The starting design was an 87-residue helical minibinder modelled against a SprT-like domain-containing protein from Clostridium.

Target sequence: MIKWEVKTERYILNARNLIKNEFLKLLENNKNSFIINSLDEKSIKLSDSFIEKLFYLYDDSFFRGQLGKFIGDKIKFSISKRMTSAGGKTIYSKTVQGFNYEIRISLPVLNNFYLTNSEKRVSGLVVLDPIEALMIIMEHEICHVIEFNNYGQSNCKAYRFKKISREIFNHKGIYHEIPSRKSLSKENKSINISVGDKVKFSYKDKTYEGLVFNITKRATVMVLDSKGQYKDKKGNRYGKWYVPLSNLRK

Starting design: SLYEEYSGQAEAFVNELMAGTSPADQARFMQLYQQFLELLREYLDEADPDMSEEDLRLDIEVLFQRFKLAVMRFYFGLDINGNPIDQ

A model of the two together, with the target as the first chain:
């Protein structure tokens, strides 16, 4: 039976920083292992071996080697190009010796991280980049593996899972807020405005005109403003406006 | 082809924004454009041959949106999180 201690927030944050630093060193030593997090980097794919190494970094920092001891020969790792909604999944099968496990990570969800500039959360925790998103997704899946090993079943909507994930990792929820193909497809069908379009909108009886910088639930519109805090490559200054899509016209 | 359609749209998008910028900035705009072309070619070469053109377009539209946002961040001097770089 895998056991855990209730961790302080400071311990968890320090442990995540150490794990992230070690994981980034592994990725830098293999040119083909970086996650695509912007168009500044070559398109690369995570390998199953790097997901496995991340799992064991968590084992060392949070479980004193118990994941390796109880699960190590019963678990495998995969990266899915087809998971477009969930960030990760724990797959299990019952055998005569207990359970076999697979932790599967969504590549599309990680690749979509920077499609919005809004604050992103995974399991209710703020994440600053796709590596942090991957780490918190792994924490969630580890909690499933612990429950299957200890109790034979797991449901992340149930109180027990939420208690375990809160005590070990200080999780505040069970969902992620990273854009998916499905959510973006629905938005594209409902609007005729794209990034880069020149648009108009009205506010307090004044008409403004600007350039669409980004589209989420609202459009971010850059409006010329000599006192604005944003400066383009041509030296013009802008104010940033968040405008409901229904209020925009071309 | 889809490659020709999107490469043309990407070129037009970047050309409009980089016009009148410094040679160093133009080089960066072109680097972003070339990165997009590489990702688009890789996606199309690896795509499931059984996918419909409409499903392919949905995936390419996500990639194109990532490209446009990267270009806009650069144009406005913003980091990958959308914050001003010169803090």

Helix 3 made most of the contacts, running from target R181 past L115 to a strand surface around F213. Helix 2 lay against the target's L39 loop, and the binder's tail reached target Y114 and Y230. Binding was never measured; all structures and effects described here came from a model that predicts structure.

## Variant 1: D48W/L69F

D48W/L69F was predicted to impair binding. The loop tryptophan settled against target R82, and F69 in helix 3 extended the leucine's contacts to target T116, N117 and F213. However, binder L32, V62 and Q65 lost their packing, suggesting that the added bulk displaced the helices.

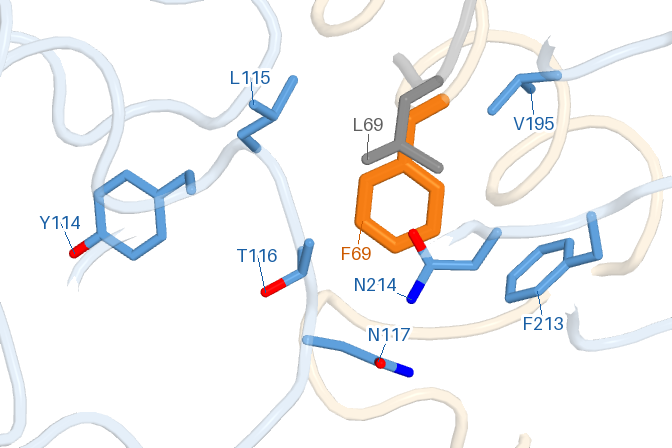
L69F near target L115, N117 and F213, with the old side chain gray, the new one orange and target residues blue. Dashes in these pictures mark polar contacts in a single prediction; a bond that most other predictions lack is treated as absent in the text.

## Variant 2: T21A/F76Q

T21A/F76Q was predicted to be severely damaging, and the model could not place the binder reliably. T21 had rested on target K234, while F76 had sat among target L211, F213, M222 and Y238. A polar amide probably suited that hydrophobic patch poorly, although the two mutations were not separated.

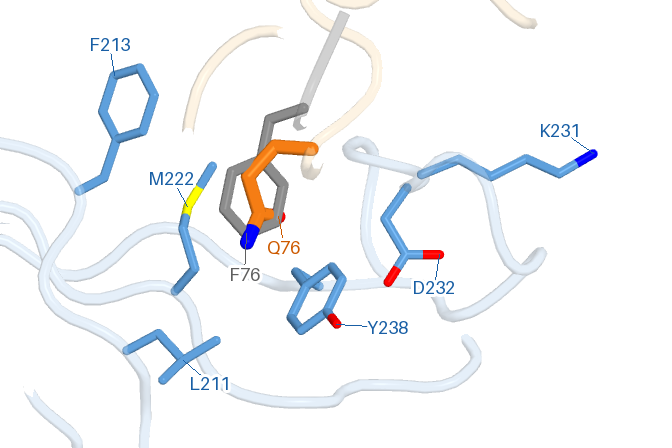
F76Q with target L211, F213, M222 and Y238.

## Variant 3: F67Y/I80E

F67Y/I80E underperformed in silico. Y67 lay on target L39 as the phenylalanine had. In the tail, E80 exchanged packing on target S38 and Y114 for a position near the acidic D40 and E41, where repulsion was a likely cost.

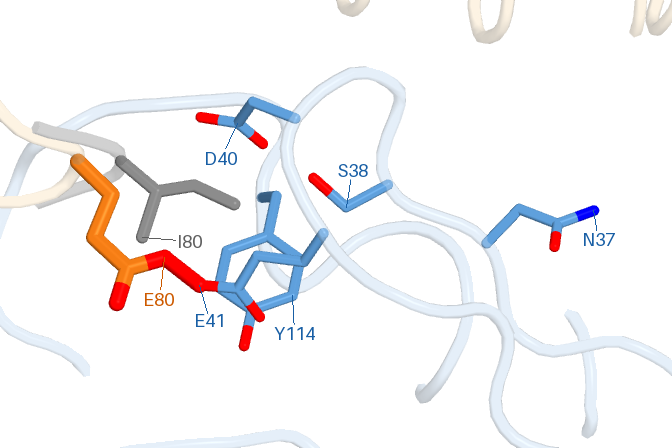
I80E beside target D40, E41 and Y114.

## Variant 4: L58I/F74I/N81S

L58I/F74I/N81S was predicted to destabilize the complex greatly. I58 kept target R181 and added S185, but I74 only grazed target K233, on which the ring had packed, and S81 lost already marginal contacts. Two new β-branched residues may also have strained helix 3.

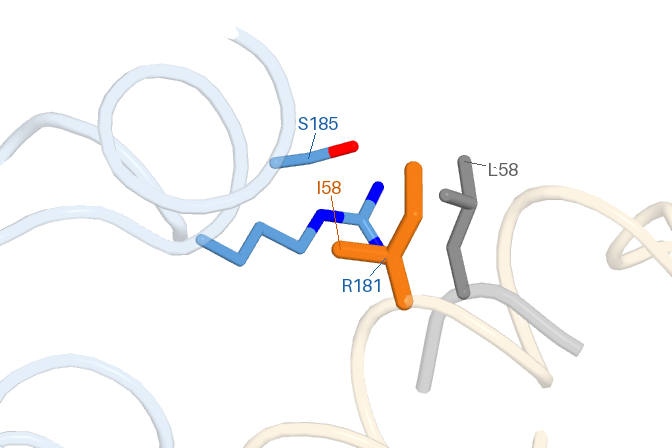
L58I with target R181 and S185.

## Variant 5: E46L/Y75F

Binding was predicted to be impaired by E46L/Y75F. Leucine in helix 2 gave up the salt bridge to target K81. F75 preserved the packing along target D232 to K234 but lacked the hydroxyl that had bonded to D232. Neither polar loss was offset by a new polar contact.

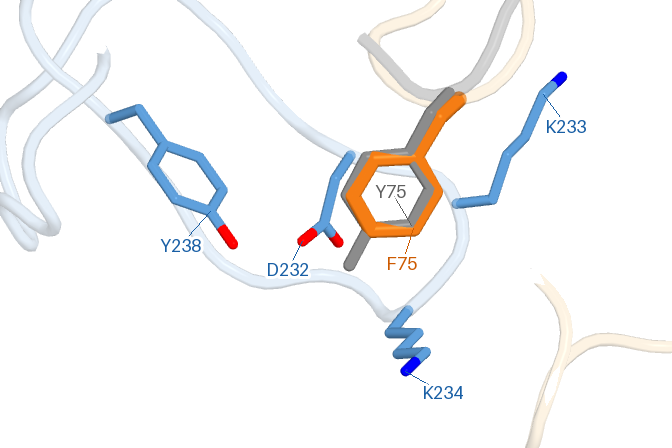
Y75F beside target D232, K233 and K234.

## Variant 6: Q35R/Y75E/L78M

Q35R/Y75E/L78M was predicted to improve binding, and this variant replaced the starting sequence as the working design. Where glutamine had hardly reached the target, R35 hydrogen-bonded to its S38 backbone and S43 and packed on its L39. M78 retained target F213 and Y230 and added K240. E75 kept the backbone hydrogen bond to target K233 but put like charge beside D232, so the other two mutations may have supplied the gain.

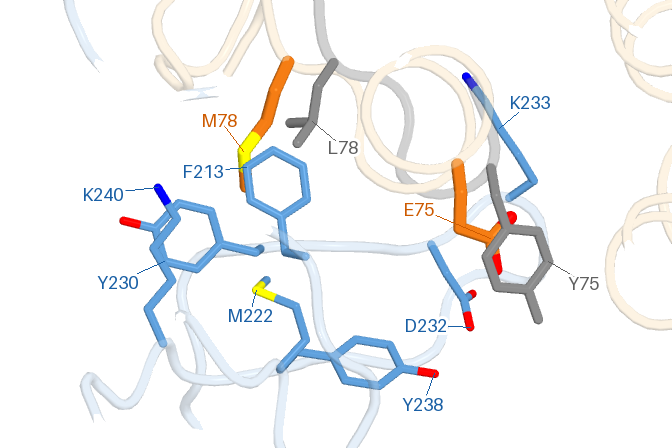
Y75E and L78M with target F213, Y230, D232, K233 and K240.

## Variant 7: R28Y/F74L

R28Y/F74L underperformed the new working design in silico. R28 had hydrogen-bonded to the backbone of target D40, whereas tyrosine found no lasting partner. L74, like isoleucine earlier, largely lost target K233, hinting that a flat ring lay better along the lysine's aliphatic chain.

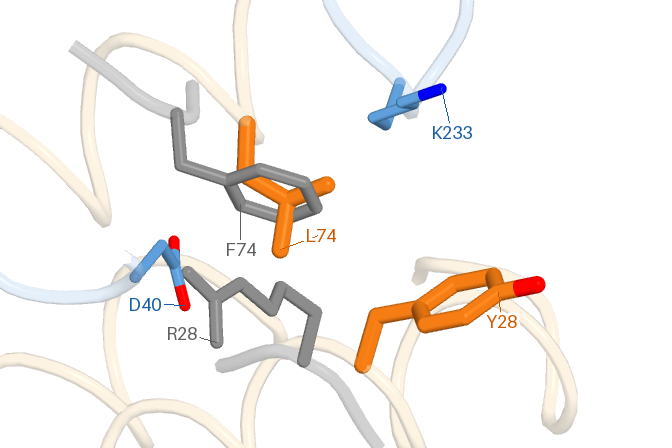
F74L and R28Y with target K233 and D40.

## Variant 8: V62D/Q65L

V62D/Q65L was predicted to stabilize the complex, and both mutations joined the working design. Valine had only packed against target R181, while aspartate added a salt bridge, a plausible source of the gain. L65 contacted target V195 as glutamine had, now pairing two nonpolar side chains.

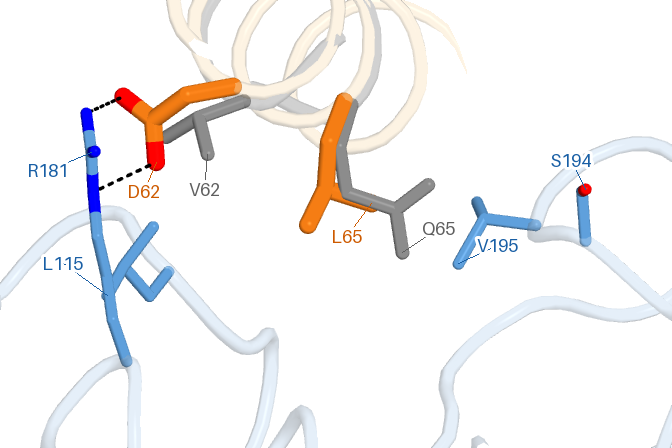
V62D and Q65L with target R181 and V195.

## Variant 9: D62V/E75A/N81D

For D62V/E75A/N81D, the prediction was a large impairment of binding. V62 surrendered the salt bridge to target R181, and A75 retained only the backbone bond to target K233. N81 had by then formed hydrogen bonds to the backbone of target E119, K120 and V127; D81 lost these and touched N117 instead. Aspartate lacks asparagine's side-chain donor and may have been repelled by E119.

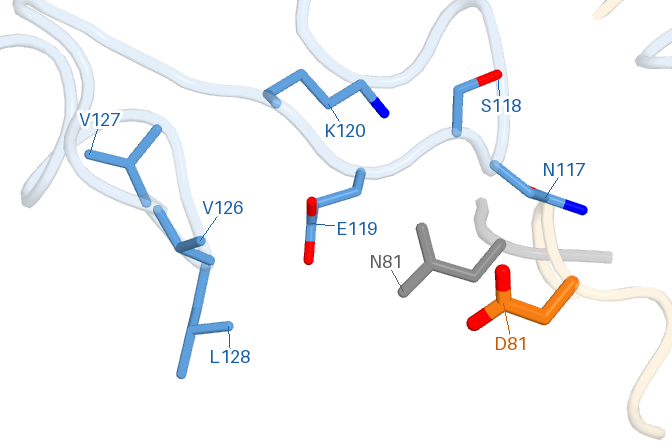
N81D among target N117, E119, K120 and V127.

## Variant 10: E75D/P84E

E75D/P84E was predicted to be damaging. The shorter D75 gained a hydrogen bond to the target K233 backbone, but stopped packing on target D232 while staying near its charge. Binder A19 and T21 also released target K234. E84 still met target Y230, though replacing proline may have loosened the tail.

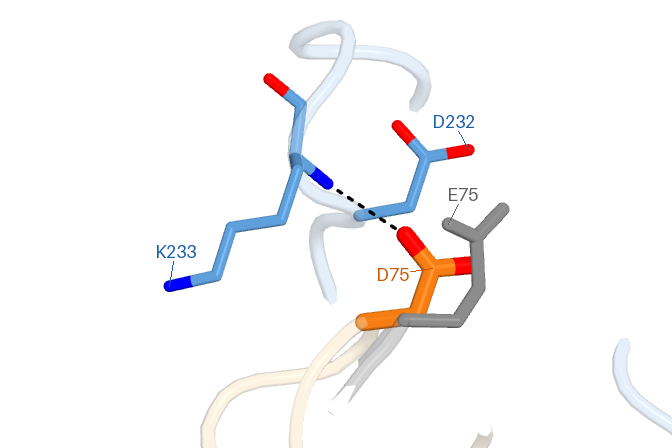
E75D next to target D232 and K233.

## Variant 11: F29I/L69Y/A70L

F29I/L69Y/A70L underperformed by a wide margin in silico. I29 lost target K233, while Y69 added hydrogen bonds to target L115, N214 and I215, and L70 packed on target L39. Meanwhile, binder R35 lost its bond to target S38, and binder R73 its salt bridge to target D40. Larger residues on helix 3 may have pushed these partners apart.

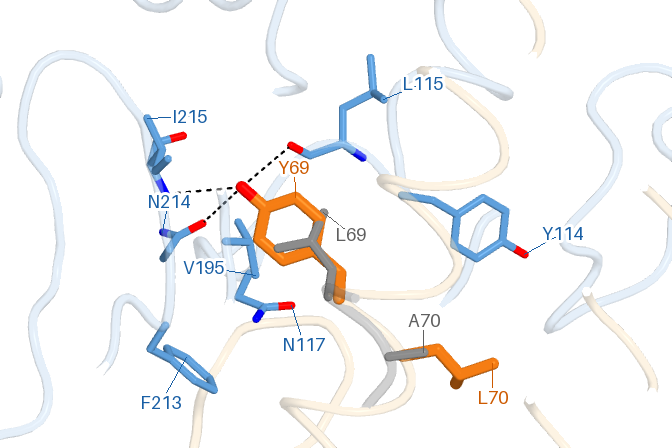
L69Y and A70L with target L115, N214 and I215.

## Variant 12: F29H/I80V

F29H/I80V was predicted to be advantageous and was carried into the working design. H29 in helix 2 lost target K233, just as I29 had. V80 preserved the isoleucine's latest contacts, with target F113, Y114, L128 and K120. Elsewhere, binder E75 gained a salt bridge to target K234, but contacts at the mutated positions did not explain the improvement.

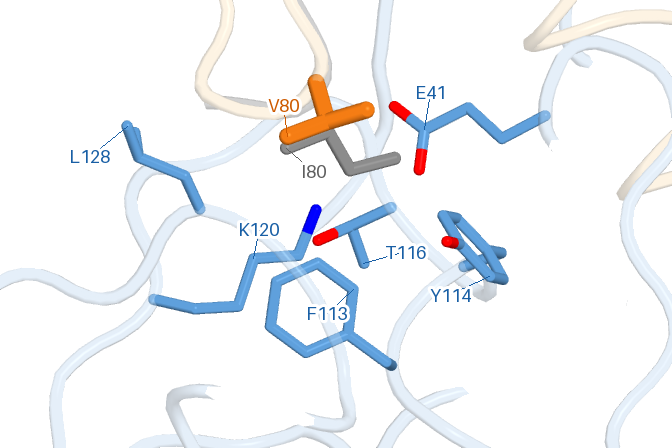
I80V with target F113, Y114, K120 and L128.

## Variant 13: A19V/L32F/R66N

A19V/L32F/R66N was predicted to destabilize the complex. V19 gained a backbone bond to target K234 as binder L17 and E75 lost their bonds to it, and F32 scarcely kept the leucine's contact with target D40. N66 touched target Y114 but was apparently too short to reproduce arginine's packing on L115 and hydrogen bond to the N111 backbone.

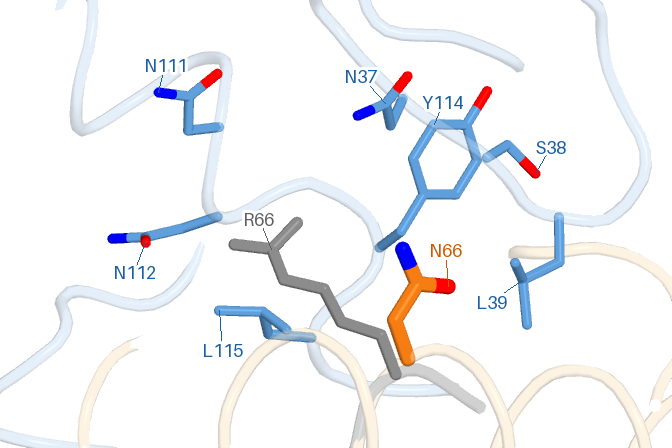
R66N near target N111, Y114 and L115.

## Variant 14: D62N/M78Y

In silico, D62N/M78Y underperformed the working design. Neutral N62 lost the salt bridge to target R181, again pointing to the value of charge there. Y78 kept target F213 but not Y230 or K240, perhaps because a rigid ring could not follow the flexible methionine's path.

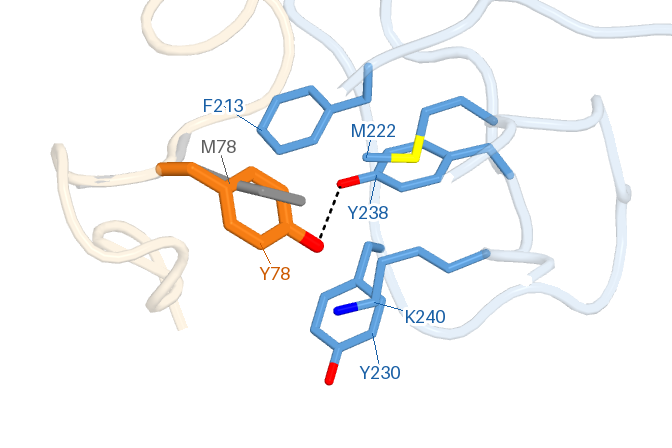
M78Y with target F213, Y230 and K240.

## Variant 15: L58Y/F76M

L58Y/F76M was predicted to impair binding severely. Y58 kept the backbone bond to target R181 and added packing there. M76 stayed on target F213 and Y238 but lost M222, and several helix 2 contacts disappeared. Hydrophobicity alone may not have replaced the phenylalanine ring, though position 58 could share the responsibility.

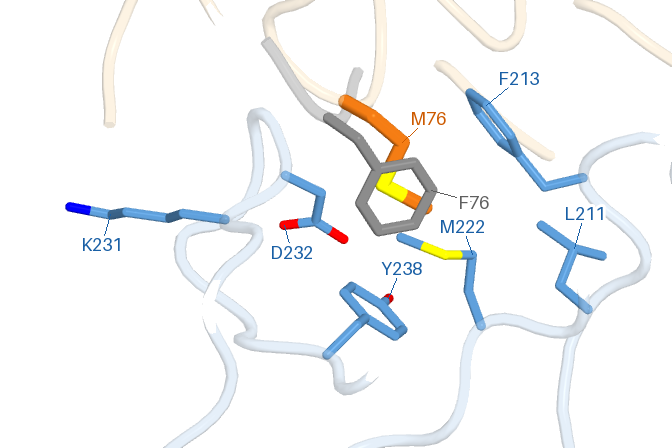
F76M among target F213, M222 and Y238.

## The final design

Variant 12 was the best overall, combining F29H/Q35R/V62D/Q65L/Y75E/L78M/I80V. It far outperformed the starting design in silico, with a confidently modelled interface.

Final sequence: SLYEEYSGQAEAFVNELMAGTSPADQARHMQLYQRFLELLREYLDEADPDMSEEDLRLDIEDLFLRFKLAVMRFEFGMDVNGNPIDQ

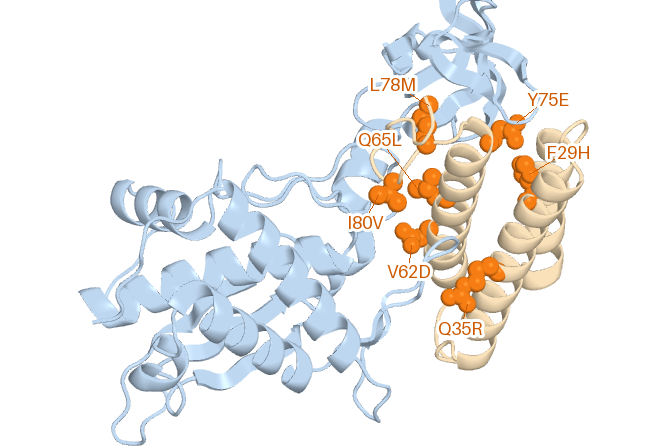
The final complex, with the target pale blue, the binder pale orange and side chains that differ from the start as orange spheres.

## What this target wants

Because mutations always came in groups, each preference is an inference. The predictions favored a hydrophobic core of binder F76 against target F213, M222 and Y238, flexible M78 beside it, leucines at 65 and 69 near target V195, and F74 along target K233.

Around that core, they favored aspartate at binder position 62 facing target R181, and arginines at 35 and 66 long enough to reach the target backbone. Glutamate at 75 could pair with target K234 despite the nearby D232. In the tail, they favored a branched nonpolar residue at 80 and asparagine at 81.

The changes to avoid, judging by the predictions, were removing the rings at 74 or 76, adding rings at 69 or 78, neutralizing D62, shortening E75, replacing L58 and placing acids at 80 or 81. Extra contacts at one residue often came with losses elsewhere, so the models favored side chains that fitted without disturbing their neighbors.